# A nanobody against a putative restriction endonuclease domain

The surface covered by this nanobody is a stretch of β-strands and adjoining loops on a putative restriction endonuclease domain-containing protein. It mixes nonpolar side chains and accessible backbone with charged residues at the edges. All structures and binding effects described here were computed rather than measured, and may be mistaken.

Target sequence, possibly one domain of the protein: MALPQKQVYTSEDYWNLPDGQRAELIDGKLYAMAPPYRIHQELVGELYSTIHNYIHLKNGFCKVYPAPFAVNLTANDKTWVEPDISVICDKSKLSDRGCEGAPDWIIEIVSPGSSRMDYSVKLFKYRTAGVREYWIVNPLKKVVQTYSFEGEEDSNAFLFDEEIPVHIFDGLTIKISELLQ

Starting nanobody: QVQLVESGGGSVQAGGSLRLSCAASGRTSSIRVMAWFRQAPGKERENVAVIGWKDGYTYYAESVKGRFTISRDNAKNTVYLQMNSLKPEDTAVYYCAALTLSSRSPRTSRLYLYWGQGTQVTVSS

Folding the sequences together gives this model.
């Protein structure tokens, strides 16, 4: 939905999308979101549950949200994303509409046709906005790329059957293949 | 971001040698690992050799160990595959690949985002 009808879209355009139409707003351009496949939704549910249960077990104060969940990433009226999983540890960022500013951890689950957005555009946008950790989960290739943006930056690639350490939650590891049985 | 161009493929008799080259350009400072893969008709793509870009660690598939040597020239951003004692079963399209992330499984092709176009190697008996 990056239509030539407007050079620049705003938060108002994002929030006034017709019913049944979903998009992300990135640097003033609207990008339509396709309906997800079953594997995408399975991963969202399993990852949400795993993270939620870990936070609860540790009496943590962070919150985790599955998409749809709106993030006003840069608070400049031109970038609203809907990450598949958002973990926010600064509750002052939470509003009725979603999150104002960068979540601490974002997970995006790749679908056909979203590869450049997740591996390039969003990687840059999340890093510069102050996201602490970013995961790109590719269920077609069965790989995960992880990025830690704190201190000395760290980036890794994992297979679904490898244990993936979570940077922002010391002691949490995730093995995607176990989530998928 | 990273572009890879292979060269050096061709036809050779069994027992002969070929040297493949892979020139990298673009954001070459981000490269962590380079690898050679090959794909014969009707077969899945398989790892041939791996080299760590900075530390020089190498790995070889059992089918080529002792016959093939991977090396690098970081000043030229180029990786080489010296293939000696070639056999008909080495016939394949050979691909250079680059990994810009750390991994414990650098032999697995699906981890690589950057690939060359491939160069044909044909070994006749």
């Amino acid at each position: 939905m990056a239509l030539p009808q407007k050079q620049v879209y705003t938060s108002e355009d994002y929030w006034n999308l017709p019913d049944g139409q979903r998009a992300e707003l990135i640097d003033g351009k609207l990008y339509a979101m396709a309906p997800p496949y079953r594997i995408h939704q399975e991963l969202v549910g399993e990852l949400y549950s795993t993270i939620h249960n870990y936070i609860h077990l540790k009496n943590g104060f962070c919150k985790v949200y599955p998409a749809p969940f709106a993030v006003n990433l840069t608070a400049n009226d031109k970038t609203w994303v809907e990450p598949d999983i958002s973990v926010i540890c600064d509750k002052s960022k939470l509003s009725d509409r979603g999150c104002e500013g960068a979540p601490d951890w974002i997970i995006e689950i790749v679908s056909p046709g979203s590869s450049r957005m997740d591996y390039s555009v969003k990687l840059f946008k999340y890093r510069t906005a102050g996201v602490r950790e970013y995961w790109i989960v590719n269920p077609l290739k069965k790989v995960v790329q992880t990025y830690s943006f704190e201190g000395e930056e760290d980036s890794n690639a994992f297979l679904f059957d490898e244990e993936i350490p979570v940077h922002i939650f010391d002691g949490l590891t995730i093995k995607i293949s176990e989530l998928l049985q | 971001q990273v572009q890879l161009v292979e060269s050096g493929g061709g036809s050779v008799q069994a027992g002969g040698s070929l040297r493949l080259s892979c020139a990298a350009s673009g954001r070459t400072s981000s490269i962590r690992v380079m690898a050679w893969f090959r794909q014969a008709p009707g077969k899945e793509r398989e790892n041939v050799a791996v080299i760590g870009w900075k530390d020089g660690y190498t790995y070889y598939a059992e089918s080529v160990k002792g016959r093939f040597t991977i090396s690098r020239d970081n000043a030229k951003n180029t990786v080489y595959l010296q293939m000696n004692s070639l056999k008909p079963e080495d016939t394949a399209v050979y691909y250079c690949a680059a990994l810009t992330l750390s991994s414990r499984s650098p032999r697995t092709s699906r981890l690589y985002l950057y690939w060359g176009q491939g160069t044909q190697v044909t070994v006749s008996s």

Residues are numbered sequentially along each chain, not by an antibody scheme. The binder met the target mainly through its CDR3 loop. Each trial made substitutions in the best design so far, called the reference, which changed only when a variant surpassed it.

## The strand face and its borders

Trial 1 changed binder Leu101 to Met and Arg110 to Phe. Leu101 lay against target Gln145, Tyr147, Ser155, Asn156 and Ala157, while Arg110 touched target Lys141 and Val143 and hydrogen-bonded to the Lys141 backbone. The pair was predicted to be strongly affinity-reducing. No reliable complex emerged, and with both anchors altered, neither could be singled out.

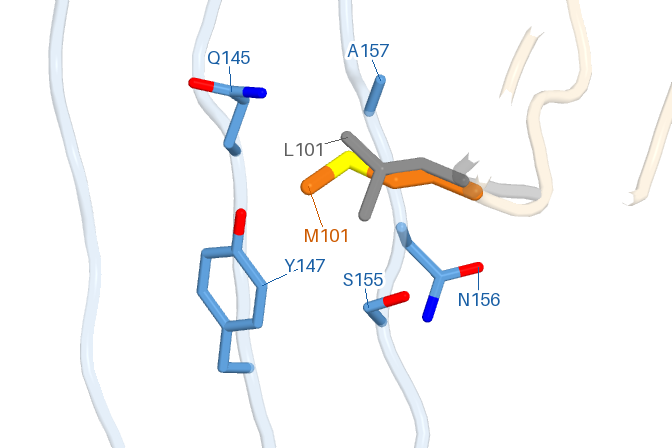
Leu101 to Met beside target Gln145, Tyr147 and Ser155 to Ala157, with the old side chain gray, the new one orange and target residues blue. Here and below, any dashes link polar atoms that lie close in one sampled model; the description keeps to bonds found in a majority of the models.

Trial 2 changed Thr100 to Leu and Ser105 to Met. Thr100 grazed target Ser155; Ser105 touched target Leu159 and hydrogen-bonded to Glu162. These substitutions were expected to lower affinity greatly. The binder's placement became uncertain, perhaps because methionine offered no polar partner to the acidic target loop.

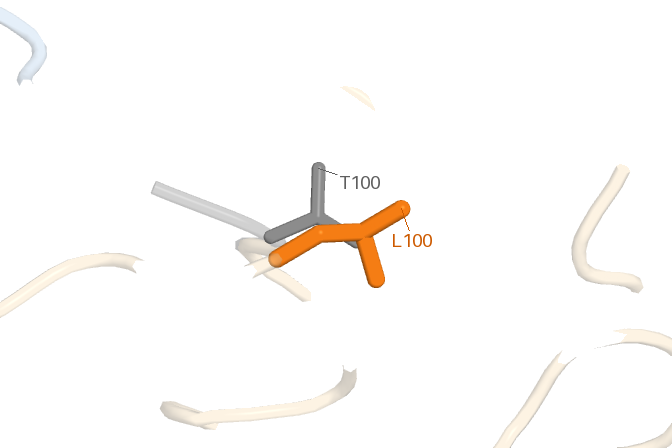
Thr100 to Leu, overlaid on the reference, with no target residue near enough to draw.

Trial 3 changed Leu101 to Phe, in the patch around target Tyr147, and Thr108 to Trp, where threonine rested on target Leu159. In predicted binding, the advantage went to the reference. The variant had no dependable docking geometry. Tryptophan may have been too bulky beside Leu159, but its effect was not isolated.

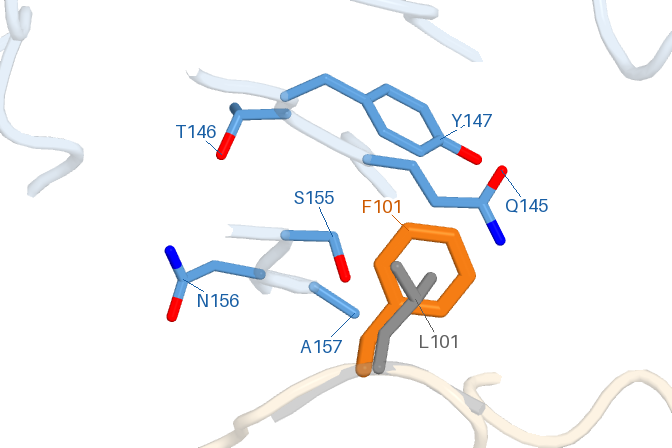
Leu101 to Phe among target Gln145 to Tyr147 and Ser155 to Ala157.

Trial 4 changed Ser103 to Asp and Arg110 to Lys. Ser103 brushed target Ala157, and Arg110 bonded to the target backbone at Lys141. With these adopted, the target was predicted to be held much more weakly. No trustworthy arrangement was found. Lysine preserves arginine's charge but not its flat guanidinium group, and the aspartate added a charge beside a nonpolar residue; either might have mattered.

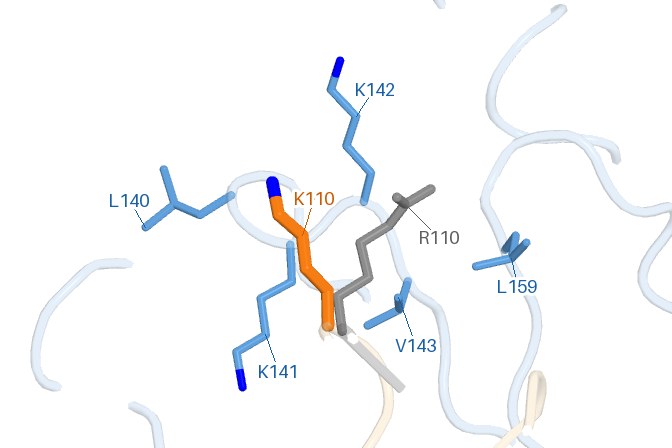
Arg110 to Lys, overlaid on the reference, near target Leu140 to Val143 and Leu159.

Trial 5 changed Arg32 to Ser in CDR1, with Leu101 to Tyr, Tyr112 to Gln and Leu113 to Asn. Apart from Leu101, these residues made only glancing contacts: Arg32 with target Ser155, Tyr112 with target Lys141, and Leu113 with target Lys141 and Gln145. Computed affinity fell sharply. The complex could not be modelled with confidence, leaving the cause unresolved.

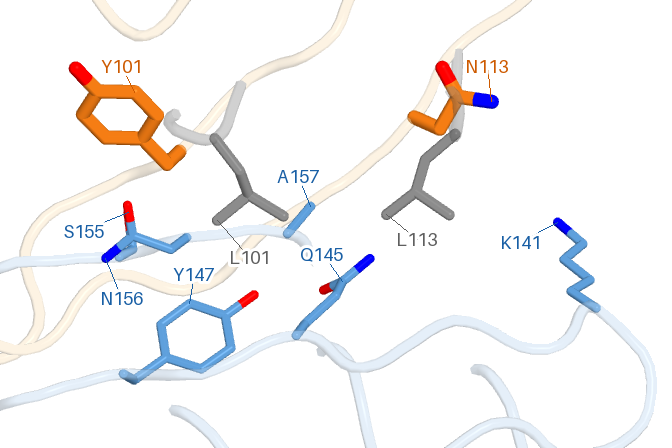
Leu101 to Tyr and Leu113 to Asn, overlaid on the reference, near target Lys141, Gln145, Tyr147 and Ser155 to Ala157.

## Around target Leu159

Trial 6 changed Ser105 to Arg and Thr108 to Ser. Both old residues touched target Leu159, and Ser105 also bonded to target Glu162. The variant was predicted to be affinity-enhancing and became the reference. Arg105 lay along Leu159 and Glu162 and formed a salt bridge with target Asp161, while Ser108 still met Leu159. A long side chain with a positive tip plausibly suited a leucine bordered by acids, although Ser108 may have contributed. The gain came even though binder Arg104 lost a hydrogen bond to the target Glu163 backbone and Arg110 lost contact with target Val143.

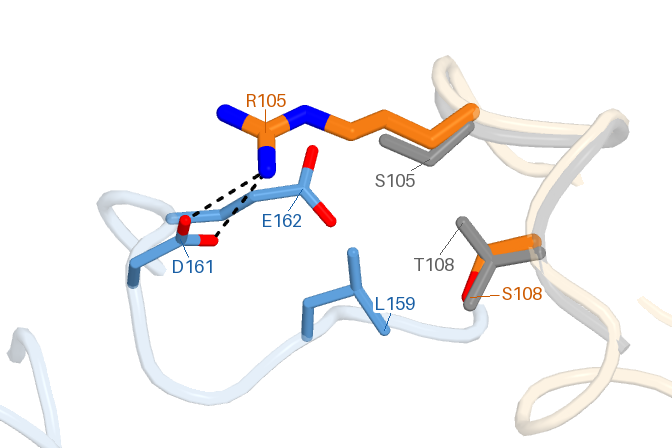
Ser105 to Arg and Thr108 to Ser beside target Leu159, Asp161 and Glu162.

Trial 7 changed Arg105 to Ser, at that salt bridge, and Leu111 to Ile, where leucine covered target Val143, Ala157 and Leu159. The pair was expected to lower affinity substantially. Ser105 recovered its bond to Glu162, and Ile111 kept the same neighbors. Binder Ser103 and Arg104 gained bonds to the target backbone at Ala157 and Glu163, respectively, while Arg110 lost its bond at Lys141. The new bonds apparently could not offset the missing salt bridge, a poorer fit of the β-branched isoleucine, or both.

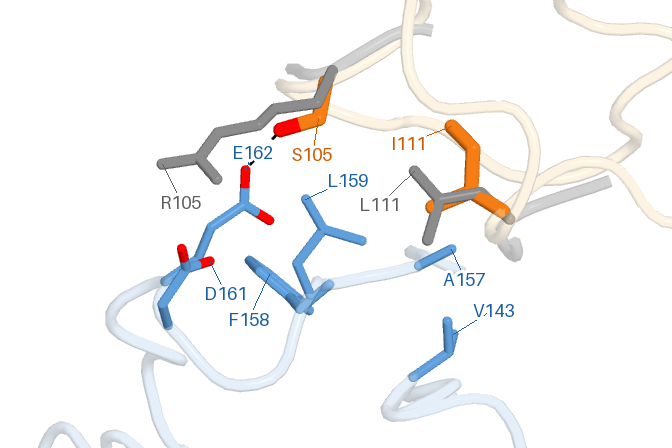
Leu111 to Ile and Arg105 to Ser near target Val143, Ala157 to Leu159, Asp161 and Glu162.

Trial 8 changed Ser102 to Trp, Arg105 to Asp, Leu111 to Phe and Leu113 to Asp. Ser102 paired backbone to backbone with target Ser155 and Ala157. Arg105 held the salt bridge, Leu111 covered the nonpolar patch, and Leu113 sat at the rim. The prediction favored the reference by a wide margin, and no convincing complex formed. Asp105 would probably have repelled target Asp161 and Glu162, and the new rings may have crowded the strand.

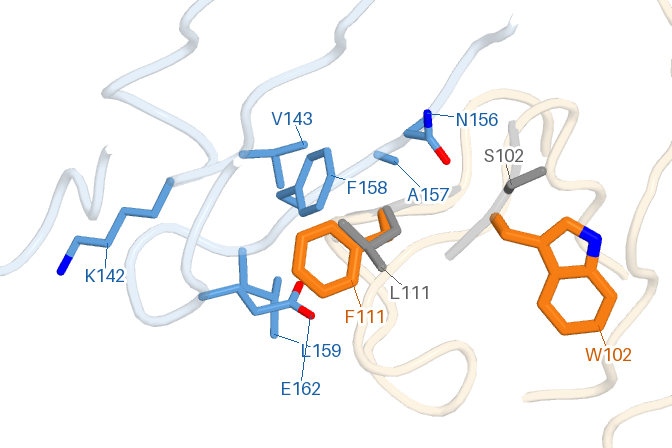
Ser102 to Trp and Leu111 to Phe, overlaid on the reference, near target Lys142, Val143, Asn156 to Leu159 and Glu162.

Trial 9 changed Leu101 to Gln, beside target Tyr147, and Arg105 to His, beside target Asp161. The target was predicted to be held more weakly. Gln101 hydrogen-bonded to target Gln145, Ser155 and the Asn156 backbone but no longer touched Tyr147. His105 retained target Leu159 and Glu162 without the salt bridge, and binder Ser108 left Leu159. Added hydrogen bonds, which must compete with water, seemingly did not repay the lost packing and charge pairing.

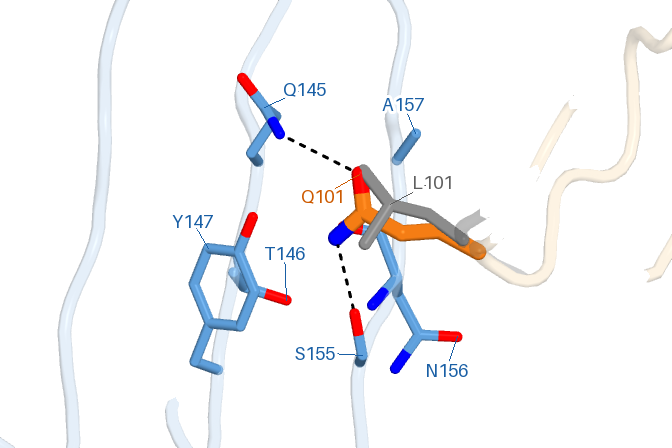
Leu101 to Gln among target Gln145 to Tyr147 and Ser155 to Ala157.

## Backbone contacts and their neighbors

Trial 10 changed Ser102 to Pro and Arg110 to Pro. Both old residues bonded to target backbone, the serine at Ser155 and Ala157 and the arginine at Lys141. Modelled affinity dropped steeply, and no clear binding mode remained. Proline has no amide hydrogen and restricts the chain, so it may have disrupted the strand pairing or the shape of CDR3.

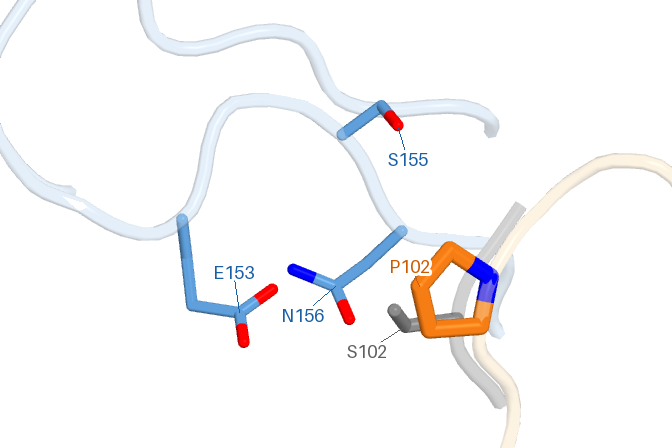
Ser102 to Pro near target Glu153, Ser155 and Asn156.

Trial 11 changed Arg105 to Asn and Arg110 to Asp, replacing the partners of target Asp161 and the Lys141 backbone. The combination was computed to be strongly affinity-reducing. Its position on the target was unresolved. Making CDR3 less positive probably suited this acid-bordered surface poorly.

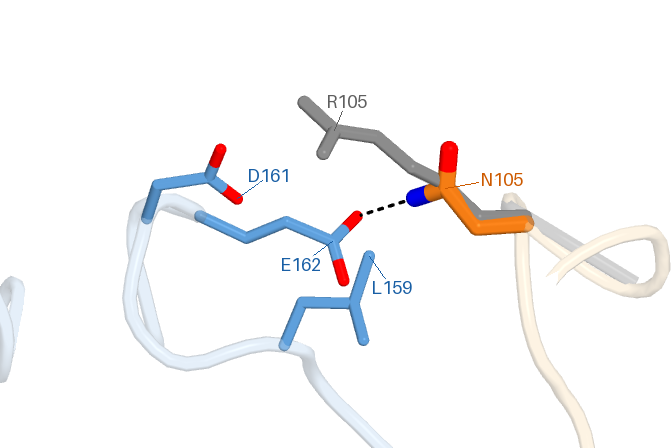
Arg105 to Asn beside target Leu159, Asp161 and Glu162.

Trial 12 changed Arg110 to Gly and Tyr112 to Phe. Arg110 bonded to the target Lys141 backbone, and Tyr112 skimmed the same residue. A large loss of affinity was predicted, with no reliable model of the complex. Removing an entire arginine side chain seemed a likelier cause than removing a hydroxyl, though the two were not separated.

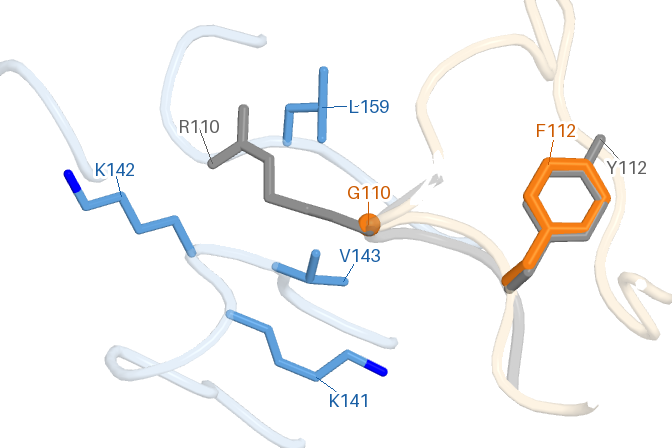
Arg110 to Gly and Tyr112 to Phe, overlaid on the reference, near target Lys141 to Val143 and Leu159.

Trial 13 changed Thr100 to Val, Ser102 to Glu, Arg104 to Lys and Arg105 to Ser. Thr100 and Arg104 lightly touched target Ser155 and Glu162, respectively, while Ser102 paired with the strand and Arg105 with target Asp161. The reference had a large predicted advantage, and the variant could not be placed securely. Losing the salt bridge and bringing a glutamate near target Asp154 were both plausible costs.

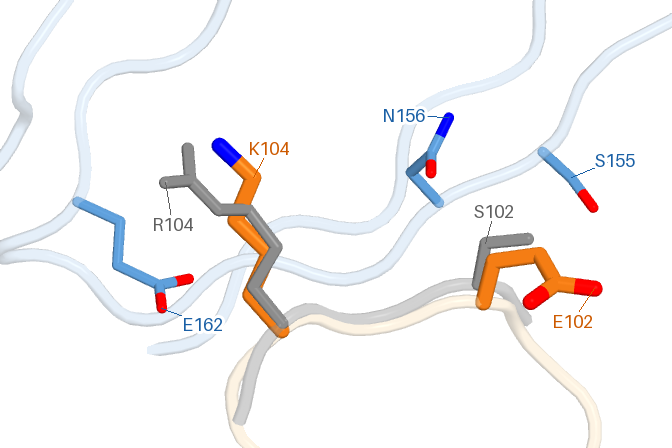
Ser102 to Glu and Arg104 to Lys near target Ser155, Asn156 and Glu162.

Trial 14 changed Leu101 to Met, in the target Tyr147 patch, and Ser103 to Trp, where serine just reached target Ala157. The target was expected to be held far more weakly. Again the docking was uncertain. Flexible methionine may have fitted less well, or tryptophan may have obstructed the neighboring backbone pairing.

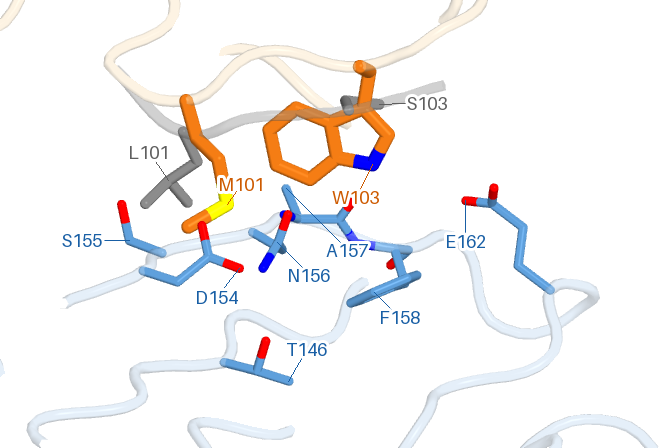
Leu101 to Met and Ser103 to Trp, overlaid on the reference, near target Thr146, Asp154 to Phe158 and Glu162.

## The Tyr147 patch and the periphery

Trial 15 changed Leu101 to Phe and Leu113 to Asn. Leu101 occupied the target Tyr147 patch, and Leu113 grazed target Lys141 and Gln145. Predicted affinity rose, and the variant became the reference. Phe101 kept all of leucine's neighbors, whereas Asn113 made no lasting contact. The broader ring may have covered the patch better. Each substitution had appeared before, in trials 3 and 5, so those losses likely reflected the accompanying substitutions or the earlier background.

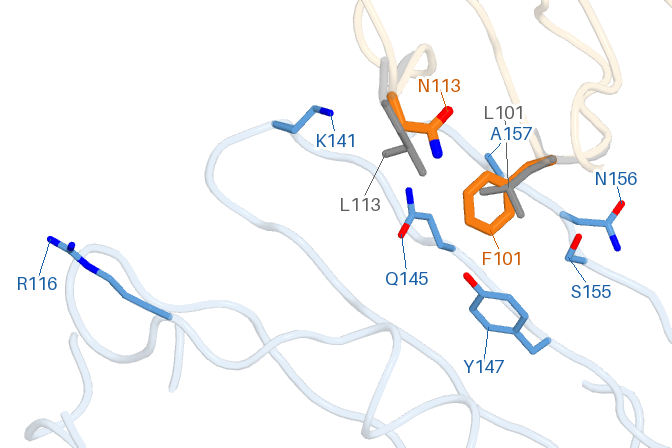
Leu101 to Phe and Leu113 to Asn near target Arg116, Lys141, Gln145, Tyr147 and Ser155 to Ala157.

Trial 16 changed Ser29 to Phe and Val33 to Thr in CDR1, with Ser102 to Asn and Ser109 to Asp in CDR3. Only Ser102 had consistently touched the target, through backbone pairing. The set was predicted to be affinity-enhancing and became the reference. Asn102 preserved that pairing and added hydrogen bonds to target Asp154 and the Ser155 backbone. This was the most visible explanation, though the other new residues, still without persistent target contacts, could have acted indirectly.

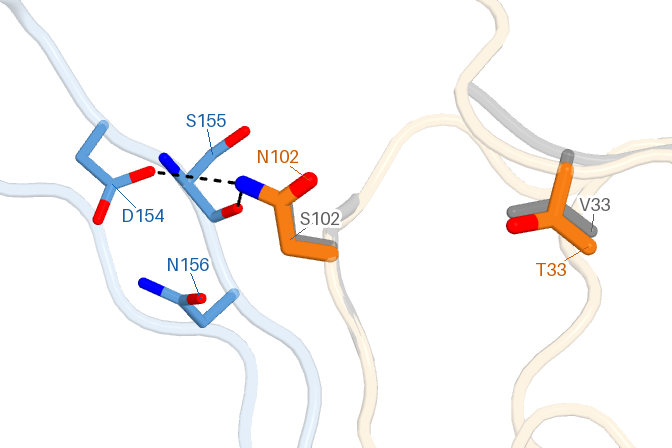
Ser102 to Asn and Val33 to Thr, shown with target Asp154, Ser155 and Asn156.

Trial 17 changed Thr100 to Val and Arg107 to Gly. Thr100 grazed target Ser155, and Arg107 had no regular partner on the target. The pair was expected to leave affinity essentially intact, and the reference was kept. Val100 touched Ser155 just as lightly, and Gly107 remained unengaged. Binder Arg110 lost its bond to the target Lys141 backbone, suggesting that this bond alone was not decisive.

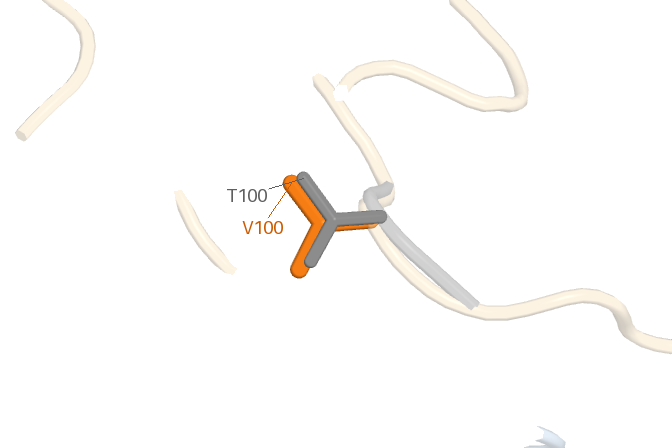
Thr100 to Val, with no target residue near enough to draw.

## The whole interface

The best design was the trial 16 variant, which also carried the substitutions of trials 6 and 15. Its interface was modelled with confidence, and its predicted binding was far better than that of the starting nanobody.

Final nanobody: QVQLVESGGGSVQAGGSLRLSCAASGRTFSIRTMAWFRQAPGKERENVAVIGWKDGYTYYAESVKGRFTISRDNAKNTVYLQMNSLKPEDTAVYYCAALTFNSRRPRSDRLYNYWGQGTQVTVSS

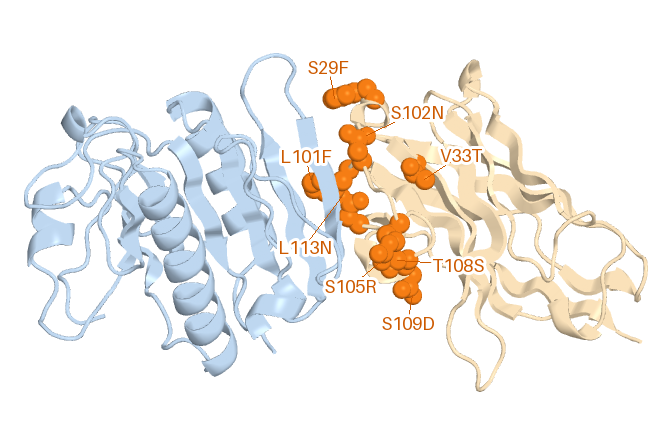
The final complex, with the target pale blue, the binder pale orange and side chains that differ from the start as orange spheres.

The predictions favored a CDR3 that paired with the target strand and placed nonpolar side chains nearby: phenylalanine at binder position 101 against target Tyr147, and leucine at 111 over target Val143 and Ala157 to Leu159. Position 102 was best served by asparagine, a compact polar residue that kept the backbone pairing and reached target Asp154. They also favored arginine at 105 for target Asp161, a small residue at 108 beside target Leu159, and arginine at 110, lying by target Lys141 and Leu159.

Every variant that replaced Arg105, Arg110 or Leu111 was predicted to bind less well, as were those with proline, tryptophan or glutamate at 102, or tryptophan at 103 or 108. Because substitutions always came in combinations, these are choices to avoid provisionally, and none is a demonstrated cause. Overall, the predictions favored preserving nonpolar packing and the salt bridge over trading them for extra hydrogen bonds.